# Redesigning a nanobody against a Methylocaldum hydrogenase expression/formation protein

The target is the hydrogenase expression/formation protein from Methylocaldum: MSLSNIFDRLVRNPSVTAVDREGLAEFAARHPQCLVGFFTDPKAHPENTDLAVVLPELLRAFPSLRAAVLKPEAVVATARDYGVAVFPALVFLDEGQVSKIMARIQAWADYHSQIQQWLEPKA

The starting nanobody, numbered sequentially rather than by an antibody scheme: DVQLVESGGGLVQPGGSLRLSCAASESILINYAMAWYRQGPGEQRELVAVIYILGSTKYADSVKGRFTISRDNAKNMVYLLMSNLRPEDTAVYYCNRRGGEPWGQGTQVTVSS

None of these binders has been made or tested; all structures and binding effects are computed.

## Round 1: G100R

The binder's Gly100, in CDR3, only grazes the target's Gln117. With G100R, predicted affinity worsens. The variant cannot be placed reliably on the target, so contacts offer no explanation, and the starting design remains the baseline.

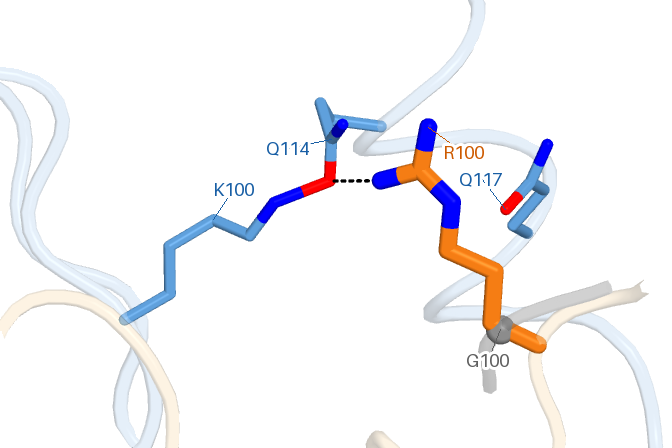
G100R, with the old residue gray, the new one orange, and the target's Lys100, Gln114 and Gln117 blue. The close-ups each come from a single predicted structure, whose polar contacts are dashed; some don't hold up in repeat predictions, and the text doesn't count them.

## Round 2: A33N, Y52Q and L54Q

The binder's Ala33 (CDR1) shares a backbone hydrogen bond with target Ser99. In CDR2, Tyr52 rests against target Gln97 and Ser99, and Leu54 against target Tyr82. The A33N, Y52Q and L54Q variant is predicted to engage the target less strongly than the baseline. Its binding mode is uncertain, and no single swap can be blamed.

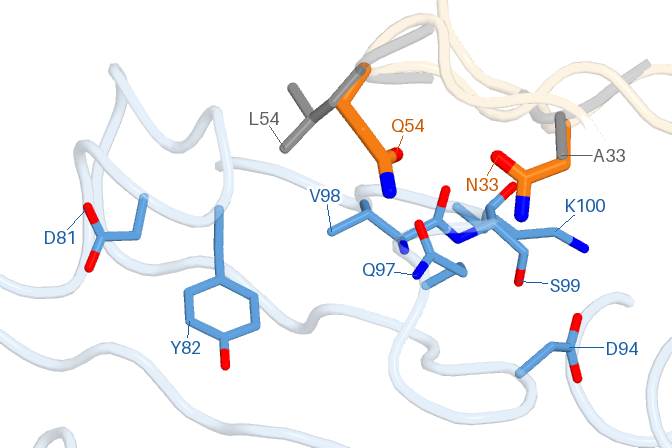
L54Q and A33N overlaid on the earlier design's pose, with target Tyr82, Val98 and Ser99.

## Round 3: I53V

Ile53 of CDR2 bonds backbone to backbone with target Val98 and contacts the strand from there to Ile101. I53V makes the modelled binder bind far better and becomes the baseline. Val53 keeps the bond but touches only target Val98 and Ser99, while binder Asn31 gains contact with target Ile101. Being one carbon smaller, valine may let the loops settle more comfortably.

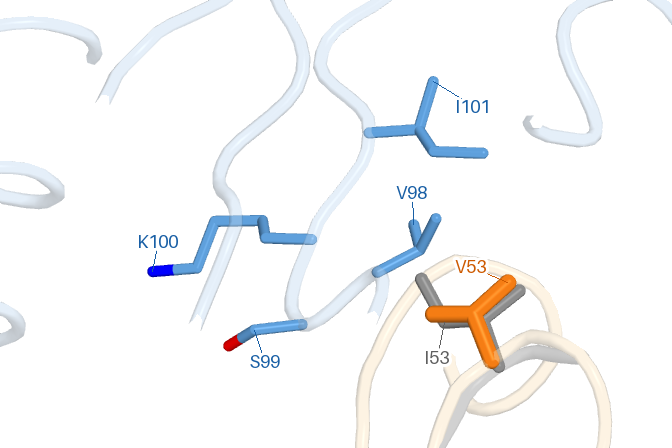
I53V beside the target's Val98, Ser99, Lys100 and Ile101.

## Round 4: N31S, A33S and L54F

The binder's Asn31 and Ala33 form backbone hydrogen bonds with target Ile101 and Ser99, and its Leu54 meets target Tyr82 and Val98. If N31S, A33S and L54F are introduced, the predicted verdict is severe impairment. No dependable pose emerges to show why.

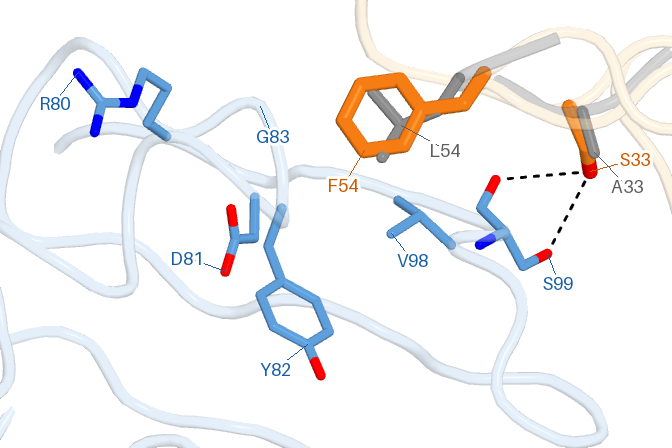
L54F and A33S with the target's Tyr82, Val98 and Ser99.

## Round 5: G100R

In the Val53 baseline, binder Gly100 has no lasting target contact. With G100R, computed affinity worsens again. Arg100 hydrogen-bonds to target Gln114, but binder Arg98 now lies near target Lys122. Repulsion between those positive charges may offset the new bond.

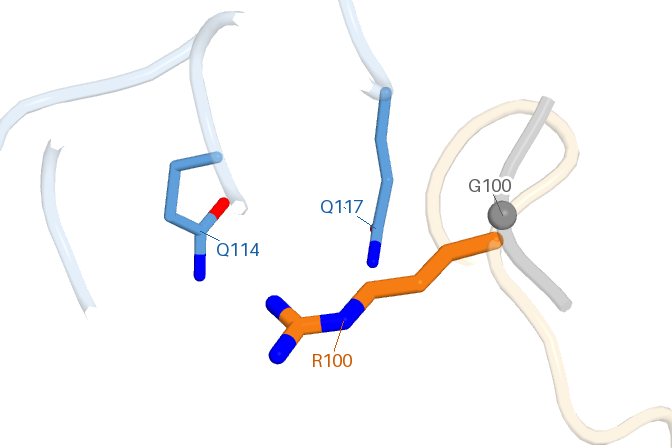
G100R with the target's Gln114 and Gln117.

## Round 6: N31Y, Y52K and V53K

The binder's Asn31 and Val53 pair with the target backbone at Ile101 and Val98, while its Tyr52 leans on target Gln97. The N31Y, Y52K and V53K variant is expected to engage the target far less strongly than the baseline. Its placement is unresolved. Burying two lysines could be costly, though the swaps cannot be separated.

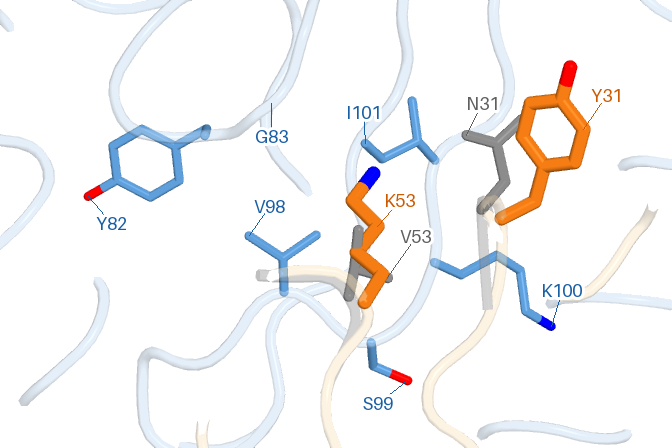
N31Y and V53K overlaid on the earlier design's pose, along target Val98 to Ile101.

## Round 7: Y32N, G99Q and G100R

Tyr32 of CDR1 lies against target Lys100. In CDR3, Gly99 brushes target Lys122 and Gly100 has no steady partner. Together, Y32N, G99Q and G100R are predicted to make the binder bind better, and all three join the baseline.

Asn32 hydrogen-bonds to target Lys100, Gln99 contacts target Lys122, and Arg100 bonds to target Gln114. Binder Arg98 also gains a salt bridge with target Asp94. Since G100R alone loses ground, the benefit probably depends on one or both companions.

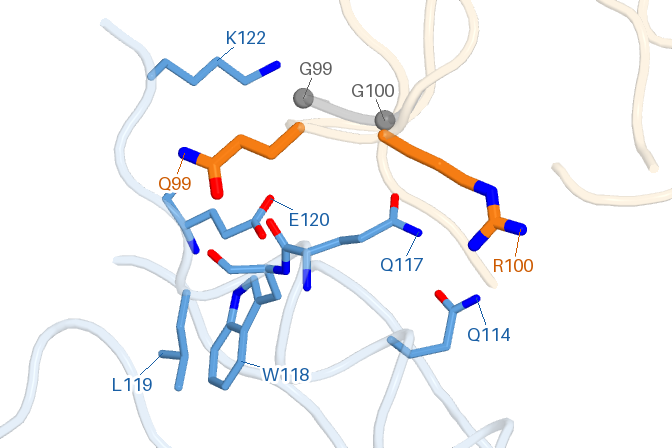
G99Q and G100R with the target's Gln114, Gln117 and Lys122.

## Round 8: Y52R

The binder's Tyr52 now covers target Gln97 and Val98. If Y52R is introduced, the computed verdict is a large impairment. There is no trustworthy pose, but a flexible, charged chain is plausibly a poor substitute for an aromatic ring against this strand.

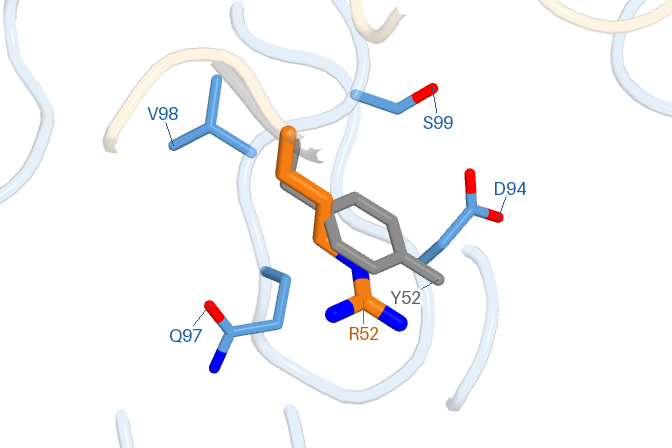
Y52R with the target's Asp94, Gln97 and Val98.

## Round 9: R100S

The binder's Arg100 hydrogen-bonds to target Gln114. With R100S, predicted affinity is roughly maintained, and the baseline keeps arginine. Ser100 merely skims target Gln117, which suggests that the lost bond contributes little.

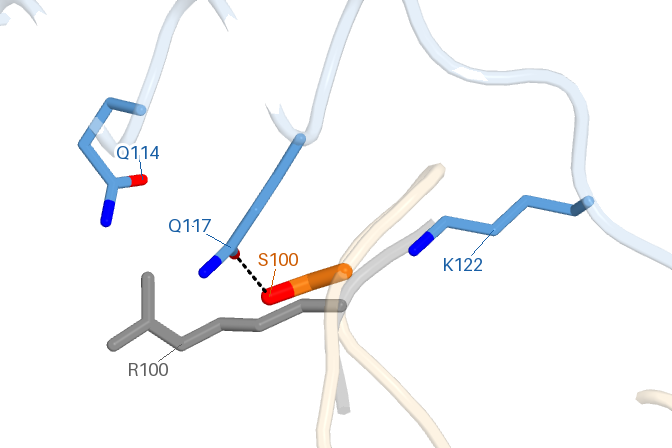
R100S with the target's Gln114, Gln117 and Lys122.

## Round 10: L54F

The binder's Leu54 nestles against target Tyr82 and Val98. The L54F variant is modelled to engage the target far less strongly than the baseline. Phe54 touches target Asp81, Tyr82 and Gly83 but leaves Val98, while binder Tyr52 adds contacts with target Asp94 and Ser99. More contact need not mean a better fit: the rigid ring may be too bulky for leucine's hydrophobic niche.

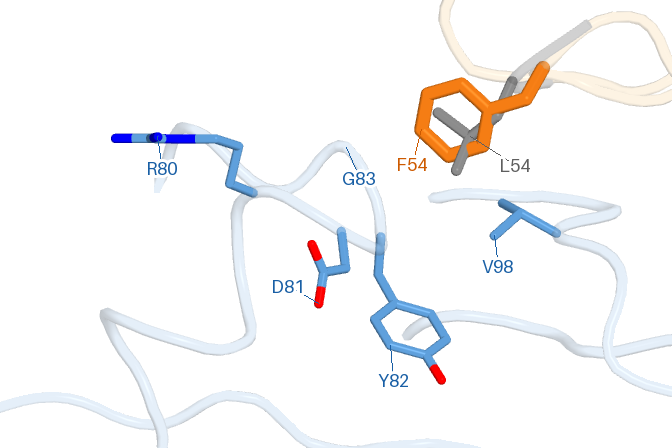
L54F with the target's Asp81, Tyr82, Gly83 and Val98.

## Round 11: E101G

Glu101 of CDR3 makes only glancing contact with target Gln117. E101G is predicted to make the binder bind far better and is carried forward.

Gly101 hardly touches the target either, but other contacts shift. Binder Arg98 moves its salt bridge from target Asp94 to Glu120, binder Arg100 bonds to the backbone of target Gln116, and binder Tyr52 reaches target Asp94. The glutamate lies near target Glu120 in the starting design, so removing its charge, or adding glycine's flexibility, may let CDR3 seat better.

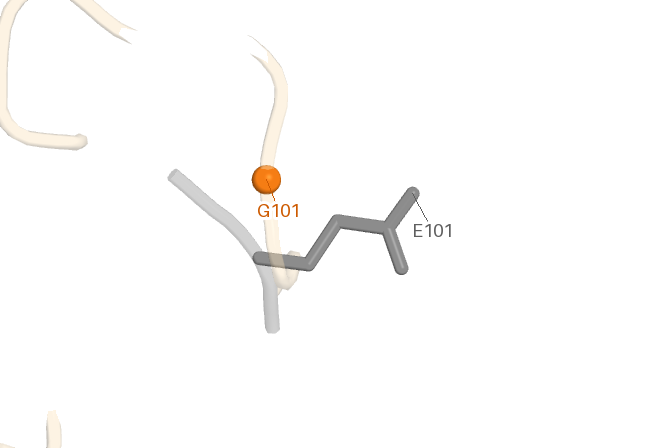
E101G, with no target residue near enough to be drawn.

## Round 12: Y52V

The binder's Tyr52 spans target Asp94, Gln97 and Val98. With Y52V introduced, the expected verdict is strong impairment. Val52 retains only target Gln97. Elsewhere, binder Leu54 leaves target Val98, and binder Ser56 and Arg100 lose their bonds to target Gln97 and Gln116. The ring may therefore help position the wider interface.

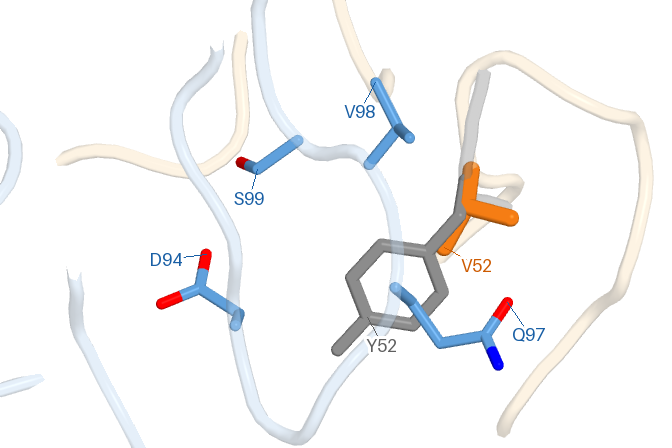
Y52V with the target's Asp94, Gln97 and Val98.

## Round 13: N31T, L54Y and Q99R

Binder Asn31 bonds to and rests on target Ile101, binder Leu54 meets target Tyr82 and Val98, and binder Gln99 now hydrogen-bonds to target Gln117. With N31T, L54Y and Q99R, computed affinity worsens sharply.

Thr31 keeps only the backbone bond, and Arg99 preserves glutamine's contacts. Tyr54 trades target Val98 for Gly83, bonding to its backbone. The resemblance to L54F makes the ring a suspect, although this round does not isolate it.

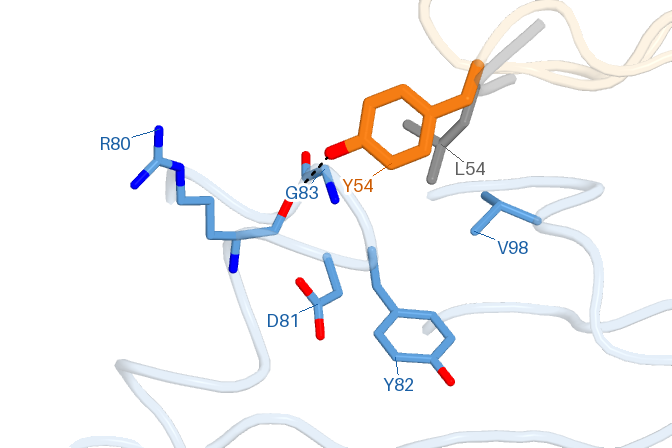
L54Y with the target's Tyr82, Gly83 and Val98.

## Round 14: Y52S

The baseline's Tyr52 still lies across target Asp94, Gln97 and Val98. The Y52S variant is predicted to engage the target less strongly. Ser52 scarcely reaches target Gln97 and Val98, so lost packing is the likely cause. The contacts do not explain why serine costs less than valine.

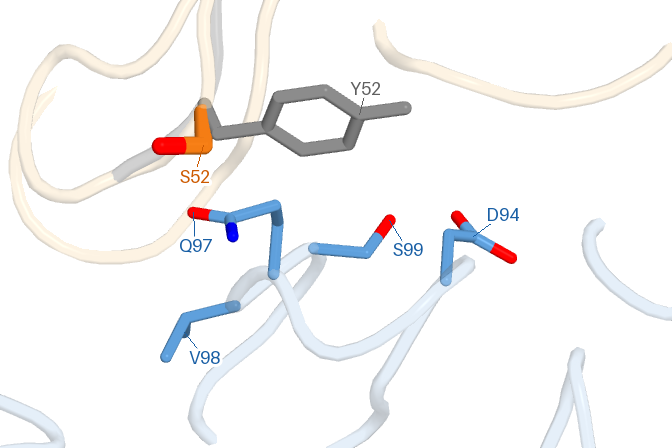
Y52S with the target's Asp94, Gln97 and Val98.

## Round 15: V53I, Q99G and R100G

The binder's Val53 and Gln99 bond to target Val98 and Gln117. Its Arg100 bonds to the target backbone at Gln116, Gln117 and Leu119, and lies along Glu120 and Pro121. Restoring the starting residues through V53I, Q99G and R100G makes the modelled binder bind far worse.

Ile53 spreads along the strand again, both glycines make only faint contact, and binder Arg98 returns from target Glu120 to Asp94. Undoing I53V and shedding the CDR3 bonds probably both contribute.

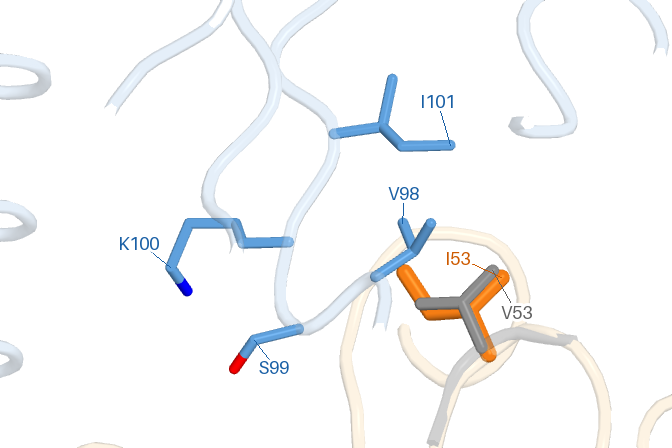
V53I beside the target's Val98, Ser99, Lys100 and Ile101.

## Round 16: N32V, R97T and R98D

The binder's Asn32 hydrogen-bonds to target Lys100. In CDR3, Arg97 sits near that same positive lysine, and Arg98 pairs with target Glu120. If N32V, R97T and R98D are introduced, the predicted verdict is major impairment.

Val32 loses the hydrogen bond, Thr97 has no stable contact, and binder Gln99 leaves target Gln117 for Lys100 and Trp118. Asp98 bonds to target Ser99 and touches Lys122, but lies near the target's negative Asp94. The charge reversal and lost bonds plausibly outweigh any relief from removing Arg97.

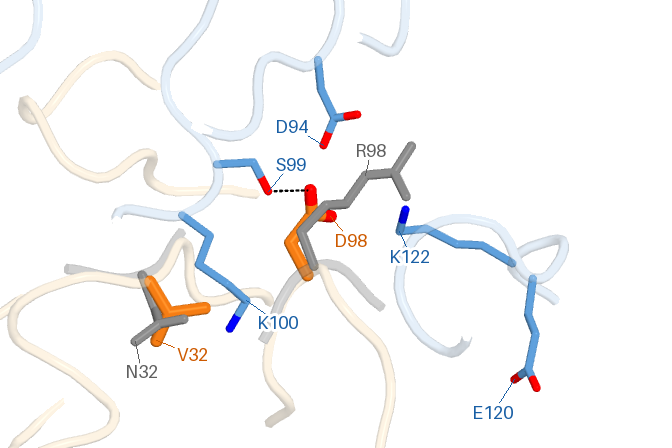
R98D and N32V with the target's Asp94, Lys100, Glu120 and Lys122.

## The design with Y32N, I53V, G99Q, G100R and E101G

The best design carries these five swaps and is predicted to bind far better than the start, with a confidently modelled interface.

Its sequence: DVQLVESGGGLVQPGGSLRLSCAASESILINNAMAWYRQGPGEQRELVAVIYVLGSTKYADSVKGRFTISRDNAKNMVYLLMSNLRPEDTAVYYCNRRQRGPWGQGTQVTVSS

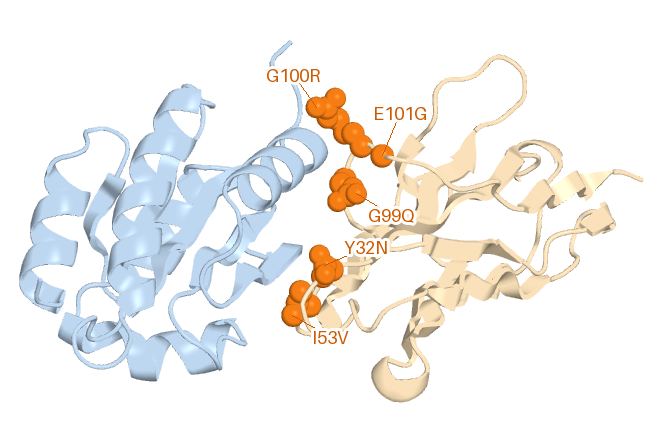
The whole final complex, with the target pale blue, the binder pale orange and the changed side chains as orange spheres.

## What this target wants from a binder

The predictions favor a binder whose Asn31, Ala33 and Val53 form backbone hydrogen bonds with the target strand from Val98 to Ile101. In CDR2, they favor aromatic tyrosine at 52, compact valine at 53, and aliphatic leucine at 54 against target Tyr82 and Val98. Binder Asn32, Ser56 and Lys58 add polar contacts with target Lys100, Gln97 and Glu95, though none is examined alone.

In CDR3, they favor glycine over glutamate at 101, alongside a positive Arg98 facing target Glu120 and a polar Gln99 facing target Gln117. Binder Arg100 depends on context: unhelpful alone, it bonds extensively to the target backbone in the best design.

The changes to avoid, by these predictions, are small or charged side chains at binder position 52, extra bulk at 53, aromatic rings at 54, and acidic residues at 101 and probably 98.